The target, an IraD/Gp25-like domain-containing protein from Hyphomicrobiales: MRGLRYRTGLDARTGQPLRGWPHVVQSLETIWSTRLGKRVMRLGFGSELFSRLGEDITPALALQLYTDLTVAAHTWEPEYRITSMQLVNLTSAGALGLRHSGTYYPEGRFGIYDHPQSVEAAIPLMLLRSSEGASA

The starting design, a 72-residue minibinder: DKELFKDEEEDYREFEEVLKGFSKEEKKEIKEIYEDFKKQLKEHPAPPKSKEYYLEMMKVFLNFLKEFAKRR

Here is the predicted structure of the unmutated complex.
């Protein structure tokens, strides 16, 4: 019996090795931050989020975010499949929170789905920061 | 095939019940998102559960929508 081949990369903040599920969490944060940045820049989508600062996200907006983020994760992160996601309004810094759970496949990058693991995480995304950082 | 089609019909009926709690304008937007998501999932099935992927994701979508209906 061989051991699991956990993927390894670098922690983007520290430069130290990051292995397994923690590396997947970093990948998801990158995927979702990039997707939200593109979404904010399209057709006033960010304008709607910006105008609702301090209020609950509307159902349509939340559903659009949910579908975009789910498709992005499943397209670009082969080692994770979402079974639940909750968008949480945050914060004085303008971040949108994600709480999510799903199935982690330690060797999914090789097309091998042995040893599925149930996982969950919470990730802050800096949604409103992209509009603030444009010129200030 | 028959089982997938039957589950899809049942999910759509539940979707319509949940929509009753939303305004006409909200219903229109939510239905557009629902149909687009369904299309993306059918065109881009994801392993390992490529056959069941669509149904699982549509159930997650419905559960997510129910969270907003409860806040009404």
């Amino acid at each position: 019996m061989r051991g699991l081949r956990y993927r390894t990369g670098l922690d983007a903040r520290t430069g130290q090795p990051l292995r397994g599920w923690p590396h997947v969490v970093q990948s998801l944060e990158t995927i979702w931050s990039t997707r939200l940045g593109k979404r904010v820049m399209r057709l006033g989508f960010g304008s709607e989020l910006f105008s609702r600062l301090g209020e609950d996200i509307t159902p349509a907006l939340a559903l659009q975010l949910y579908t975009d983020l789910t498709v992005a994760a499943h397209t670009w992160e082969p080692e994770y499949r979402i079974t639940s996601m909750q968008l949480v309004n945050l914060t004085s810094a303008g971040a949108l929170g994600l709480r999510h759970s799903g199935t982690y496949y330690p060797e999914g990058r090789f097309g091998i789905y042995d040893h599925p693991q149930s996982v969950e995480a919470a990730i802050p995304l800096m949604l409103l920061r992209s509009s603030e950082g444009a010129s200030a | 095939d028959k089982e997938l089609f039957k589950d899809e019909e049942e999910d759509y009926r539940e979707f319509e019940e949940v929509l009753k709690g939303f305004s006409k304008e909200e219903k229109k937007e939510i239905k557009e998102i629902y149909e687009d998501f369904k299309k993306q999932l059918k065109e881009h099935p994801a392993p390992p559960k490529s056959k069941e992927y669509y149904l699982e994701m549509m159930k997650v979508f419905l559960n997510f929508l129910k969270e907003f209906a409860k806040r009404r």

The site centres on a target helix, running from hydrophobic P59, A60, A62 and L63 through Y66 and T67 to V71 and H74, beside a strand bearing R81, T83 and M85. The binder covers it with helices 2 and 3 and nearby loops. All structures and binding effects here come from computation, not measurement. Each mutant is built on and compared with the working design, the best sequence so far.

Adding A46W/P47D/V60F to the binder should weaken predicted binding. In the loop between the helices, W46 reaches target H74, but D47 loses proline's backbone hydrogen bond to target R81 and most of its contact with Y113. On helix 3, F60 meets target T83 just as valine does, so its bulk seems to add little.

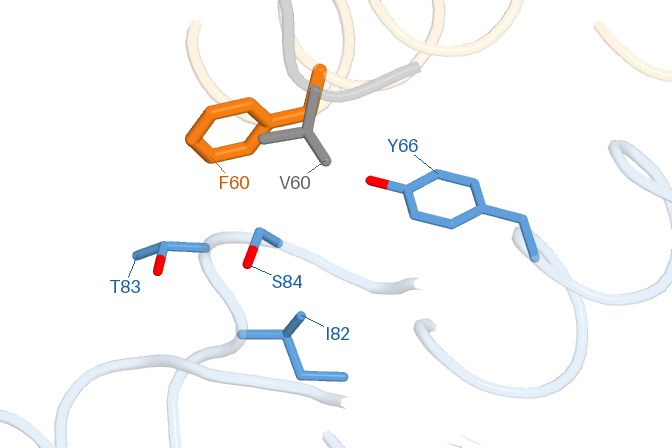
V60F near target Y66, I82, T83 and S84, with the old side chain gray, the new one orange and target residues blue. Dashes in these pictures mark polar contacts in a single prediction; some don't hold up in repeat predictions, and the text doesn't count them.

With I33V/D36R/Q40D applied, binding is predicted to be enhanced. All three lie on helix 2. The smaller V33 keeps isoleucine's contacts with target A60, L63 and Q64, and R36 grazes Q64. D40 still touches target V71 but sits near the like-charged D68. These contacts do not explain the gain. The mutant becomes the working design.

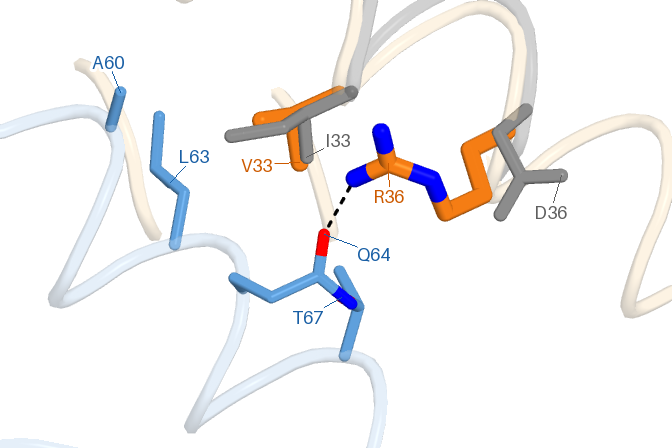
I33V and D36R beside target A60, L63, Q64 and T67.

Introduced into the working design, I30M/K31R/H44M gives a computed affinity that is severely compromised. On helix 2, M30 extends from target L63 to P59 and A60, while R31 stays off the interface. Loop residue M44 adds target H74 to V71. The wider contacts leave the loss unexplained: touching more of the target need not mean fitting it better.

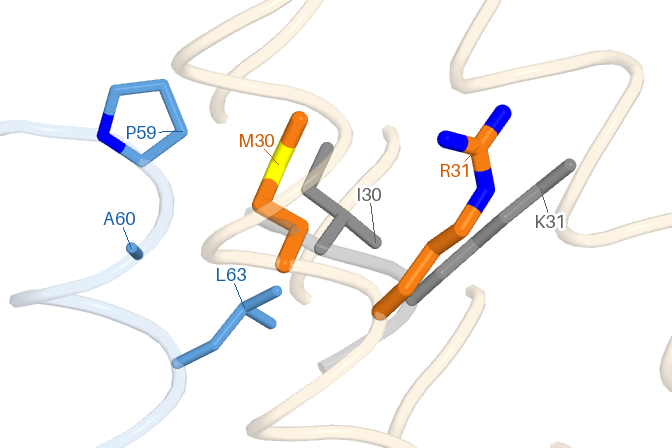
I30M and K31R, shown with target P59, A60 and L63.

Following D1S/E26D/Y53D, the binder is expected to hold the target far less tightly. S1 makes no lasting contact, and D26 settles against target P59. The likeliest cause lies on helix 3, where Y53 both rests against target H74 and hydrogen-bonds to it. The short aspartate does neither.

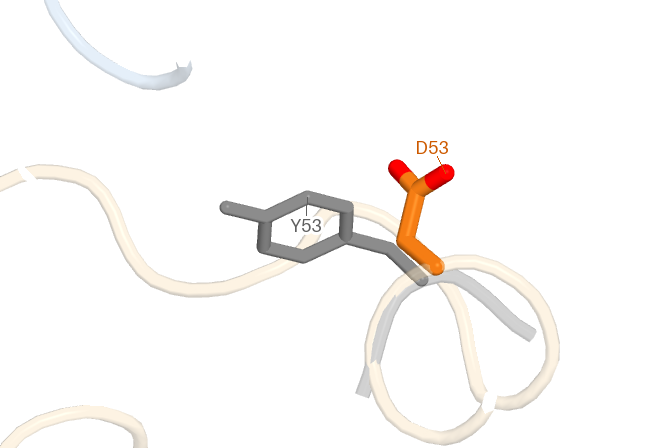
Y53D, with the old binder superimposed on the new pose.

Adding D40Q/L41F/Y53E should make modelled binding much weaker. Q40 removes the charge conflict with target D68, F41 reaches target H74, and E53 forms a salt bridge with target R81. These apparently cannot offset losing tyrosine's hold on H74, along with the backbone bond from binder P47 to R81.

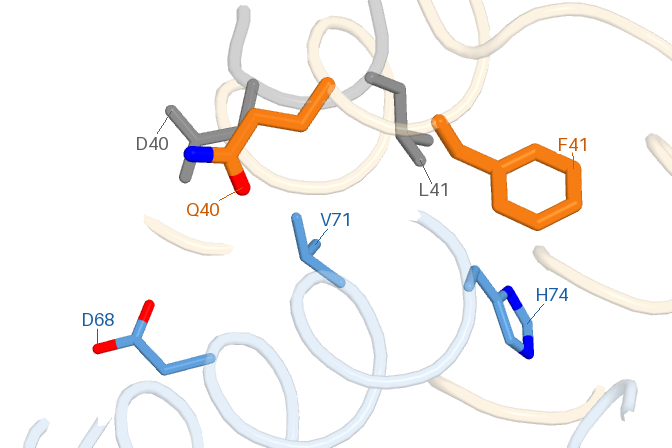
D40Q and L41F near target D68, V71 and H74.

With A46P/V60M/F68N applied, predicted binding is sharply reduced. P46 trades target R81 for H74, and M60 stays on target T83. Near the end of helix 3, F68 covers target P59 and A62, whereas N68 keeps only P59. A polar amide probably suits this hydrophobic patch poorly, though lost loop contacts may also contribute.

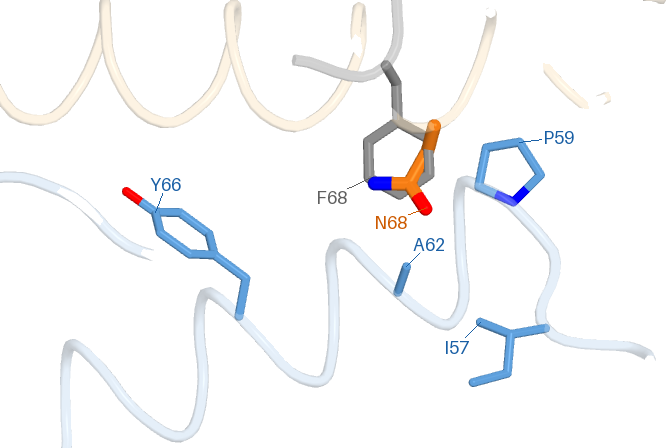
F68N beside target I57, P59, A62 and Y66.

Introduced together, I30L/F37L/V60T give a much lower computed affinity. The binder shifts: L30 adds target A60, L37 meets target T70 instead of T67 and V71, and T60 moves from target T83 to Y66. The ring of F37 may help seat helix 2, but the rearrangement obscures each replacement's share.

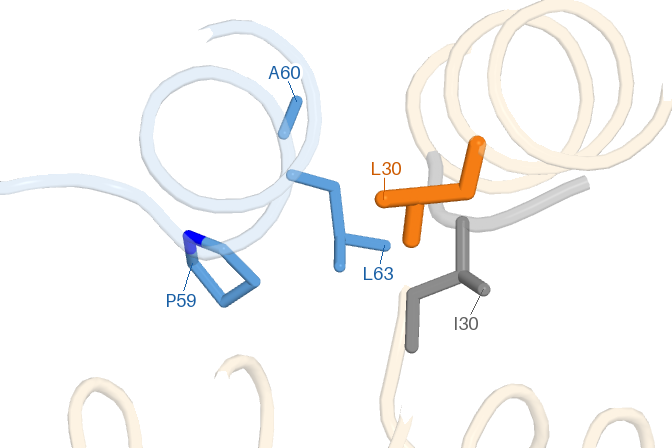
I30L against target P59, A60 and L63.

Following R36N/F61W/L65F, the mutant is predicted to bind about as tightly as the working design, which is retained. N36 gives up a faint contact with target Q64. On helix 3, W61 keeps target L63 and hydrogen-bonds to T67, while F65 presses closer to L63 than leucine does. Position 61 appears to accept a larger aromatic ring.

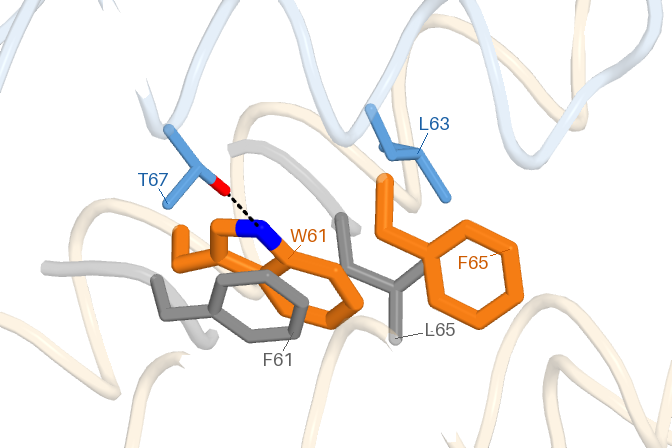
F61W and L65F next to target L63 and T67.

Adding F22R/A46Q/F61R is expected to make binding far weaker. Beforehand, binder F22 lies against target P59, A46 against target R81, and F61 against target L63 and T67. The mutant cannot be placed reliably, so its contacts are unknown. Putting charged arginines where phenylalanines cover largely nonpolar surface is a plausible cause.

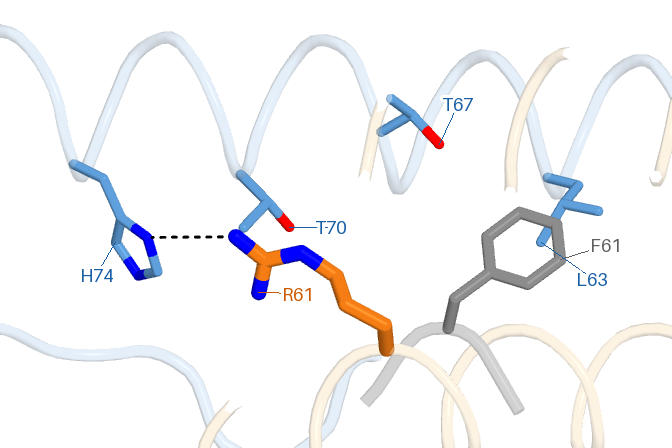
F61R, shown with target L63, T67, T70 and H74.

With V33T/F37H/A46Y applied, modelled binding is reduced. Y46 spreads from target R81 onto H74 and T75, hydrogen-bonding to T75 and, through its backbone, to R81. However, T33 loses target A60 and H37 loses target V71. Making this face of helix 2 more polar may cost more than the loop recovers.

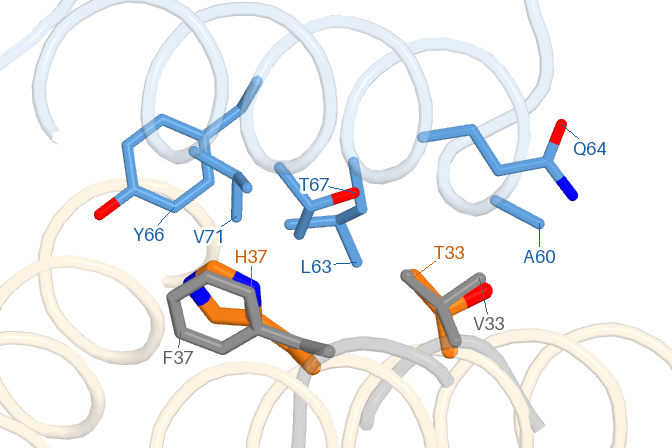
V33T and F37H along target A60, L63, Q64, T67 and V71.

Introduced into the binder, H44M/F61T/L65M gives a predicted affinity that is badly compromised. M44 gains target H74 and M65 lies against target P59 and L63. T61, though, only brushes target L63 and Y66, where phenylalanine fits against L63 and T67. The small side chain probably leaves the middle of the interface underfilled.

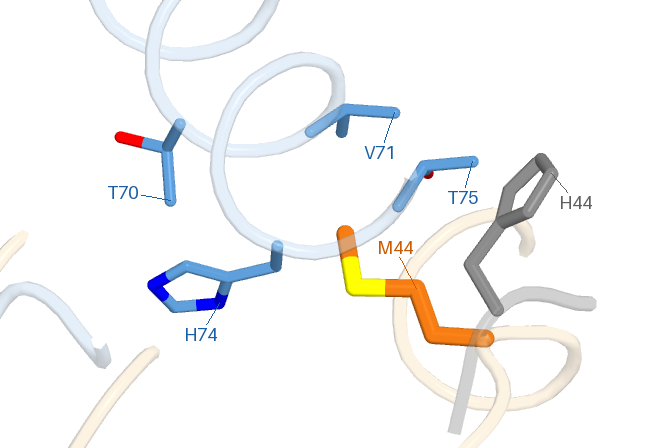
H44M near target T70, V71, H74 and T75, with the old binder overlaid on the new pose.

Following F22N/F61Y/R72K, the binder is computed to bind less tightly. N22 lets go of target P59, and terminal K72 swaps one glancing contact for another. In a shifted pose, Y61 keeps target L63, reaches Y66, S84 and M85, and hydrogen-bonds to T70, while binder I30 leaves L63. Either the missing ring at 22 or the added hydroxyl at 61 could be responsible.

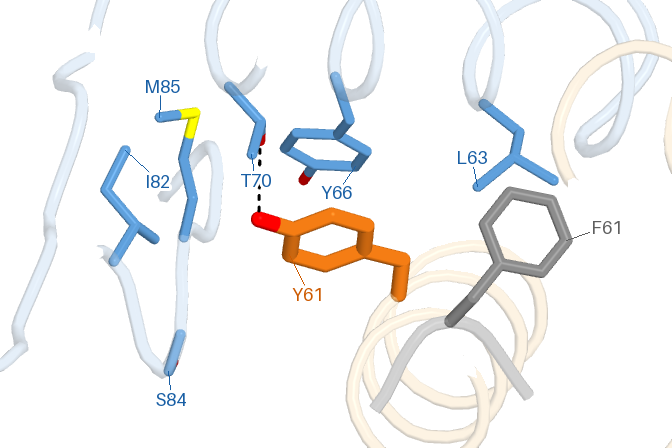
F61Y among target L63, Y66, T70, S84 and M85, with the old binder overlaid on the new pose.

Adding L41V/F64V/R71H should leave predicted binding about the same, so it is not carried forward. Position 41 remains off the interface, and H71 drops arginine's marginal contacts. On helix 3, V64 keeps target Y66 and exchanges S84 and M85 for L63, suggesting that a ring is dispensable here.

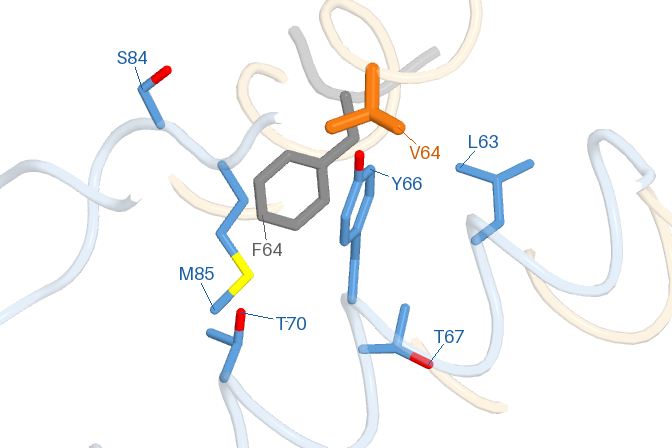
F64V near target L63, Y66, S84 and M85.

With H44M/Y53A/F64I applied, binding is expected to be reduced. M44 moves from target V71 to H74, and I64 touches target L63 and Y66, as the tolerated valine does. Suspicion therefore falls on A53, which, like aspartate and glutamate, gives up tyrosine's packing and hydrogen bond with target H74.

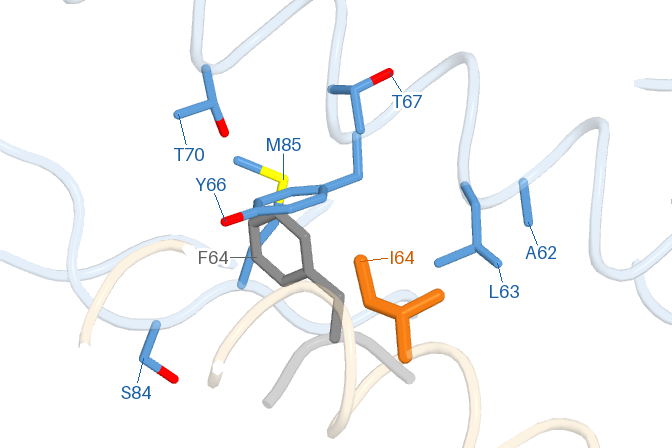
F64I among target A62, L63, Y66, S84 and M85.

Introduced as a set, H44M/P47L/L65M gives a modelled affinity that is roughly conserved. M44 lies on target H74 and T75, L47 leaves target R81 and Y113 for H74, and M65 draws closer to target L63. The loop seems able to exchange partners at little cost. The working design is unchanged.

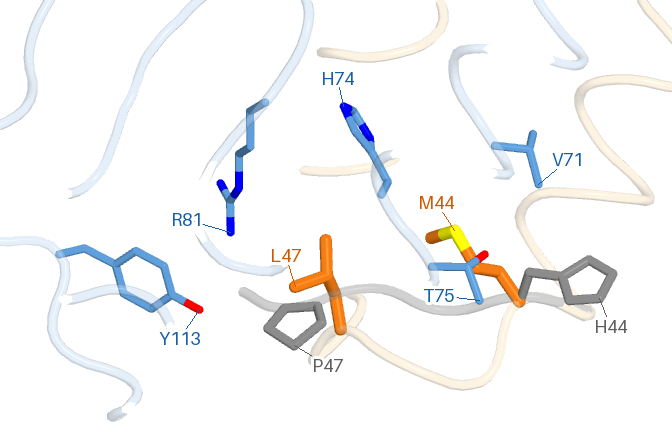
H44M and P47L with target V71, H74, T75, R81 and Y113.

Following E26R/N63D/E67N, the mutant is predicted to bind about as tightly as the working design and is set aside. R26 rests on target T58 instead of skimming P59, D63 just reaches target S84, and N67 loses a slight touch on target Q86. These polar rim positions appear to contribute little.

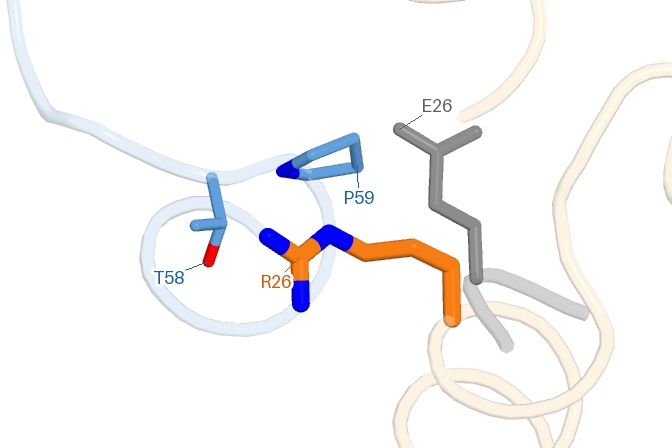
E26R beside target T58 and P59.

Adding H44M/K49R/F68L should make computed binding tighter. L68 retains target P59 and A62 and adds L63 and Y66, so branched leucine may fit this patch better than a flat ring. M44 spans target V71 and H74, R49 makes no lasting contact, and the loop gains target T75 while losing its backbone bond to R81. No replacement is tested alone, so none takes sole credit. All three are kept.

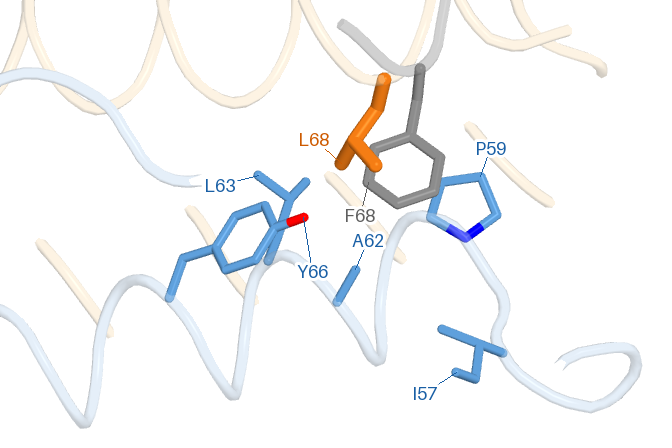
F68L against target I57, P59, A62, L63 and Y66.

The best design overall carries I33V/D36R/Q40D/H44M/K49R/F68L and is predicted to bind far better than the start, with a confidently modelled interface: DKELFKDEEEDYREFEEVLKGFSKEEKKEIKEVYERFKKDLKEMPAPPRSKEYYLEMMKVFLNFLKELAKRR

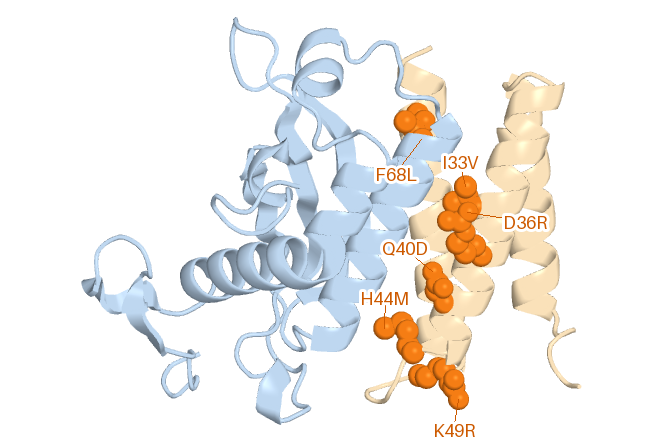
The final complex, with the target pale blue, the binder pale orange and side chains that differ from the start as orange spheres.

The predictions favor a hydrophobic binder face along the target helix, although each preference is inferred from grouped replacements. Around target P59, A60, A62 and L63, they favor binder F22, I30, a compact V33 and an aliphatic L68. Over target L63, T67 and V71, they favor large, mostly nonpolar rings: phenylalanine at binder position 37, and phenylalanine or tryptophan at 61. At target H74, they favor binder Y53, which supplies both a ring and a hydrogen bond, with M44 acceptable alongside. Toward the strand, binder V60 is best left in place, while 64 can take a smaller hydrophobic side chain.

The changes to avoid are polar or charged residues at binder positions 22, 37, 61 and 68, smaller side chains at 37 and 61, and loss of the tyrosine at 53. In these predictions, new hydrogen bonds or salt bridges do not make up for disturbing that core.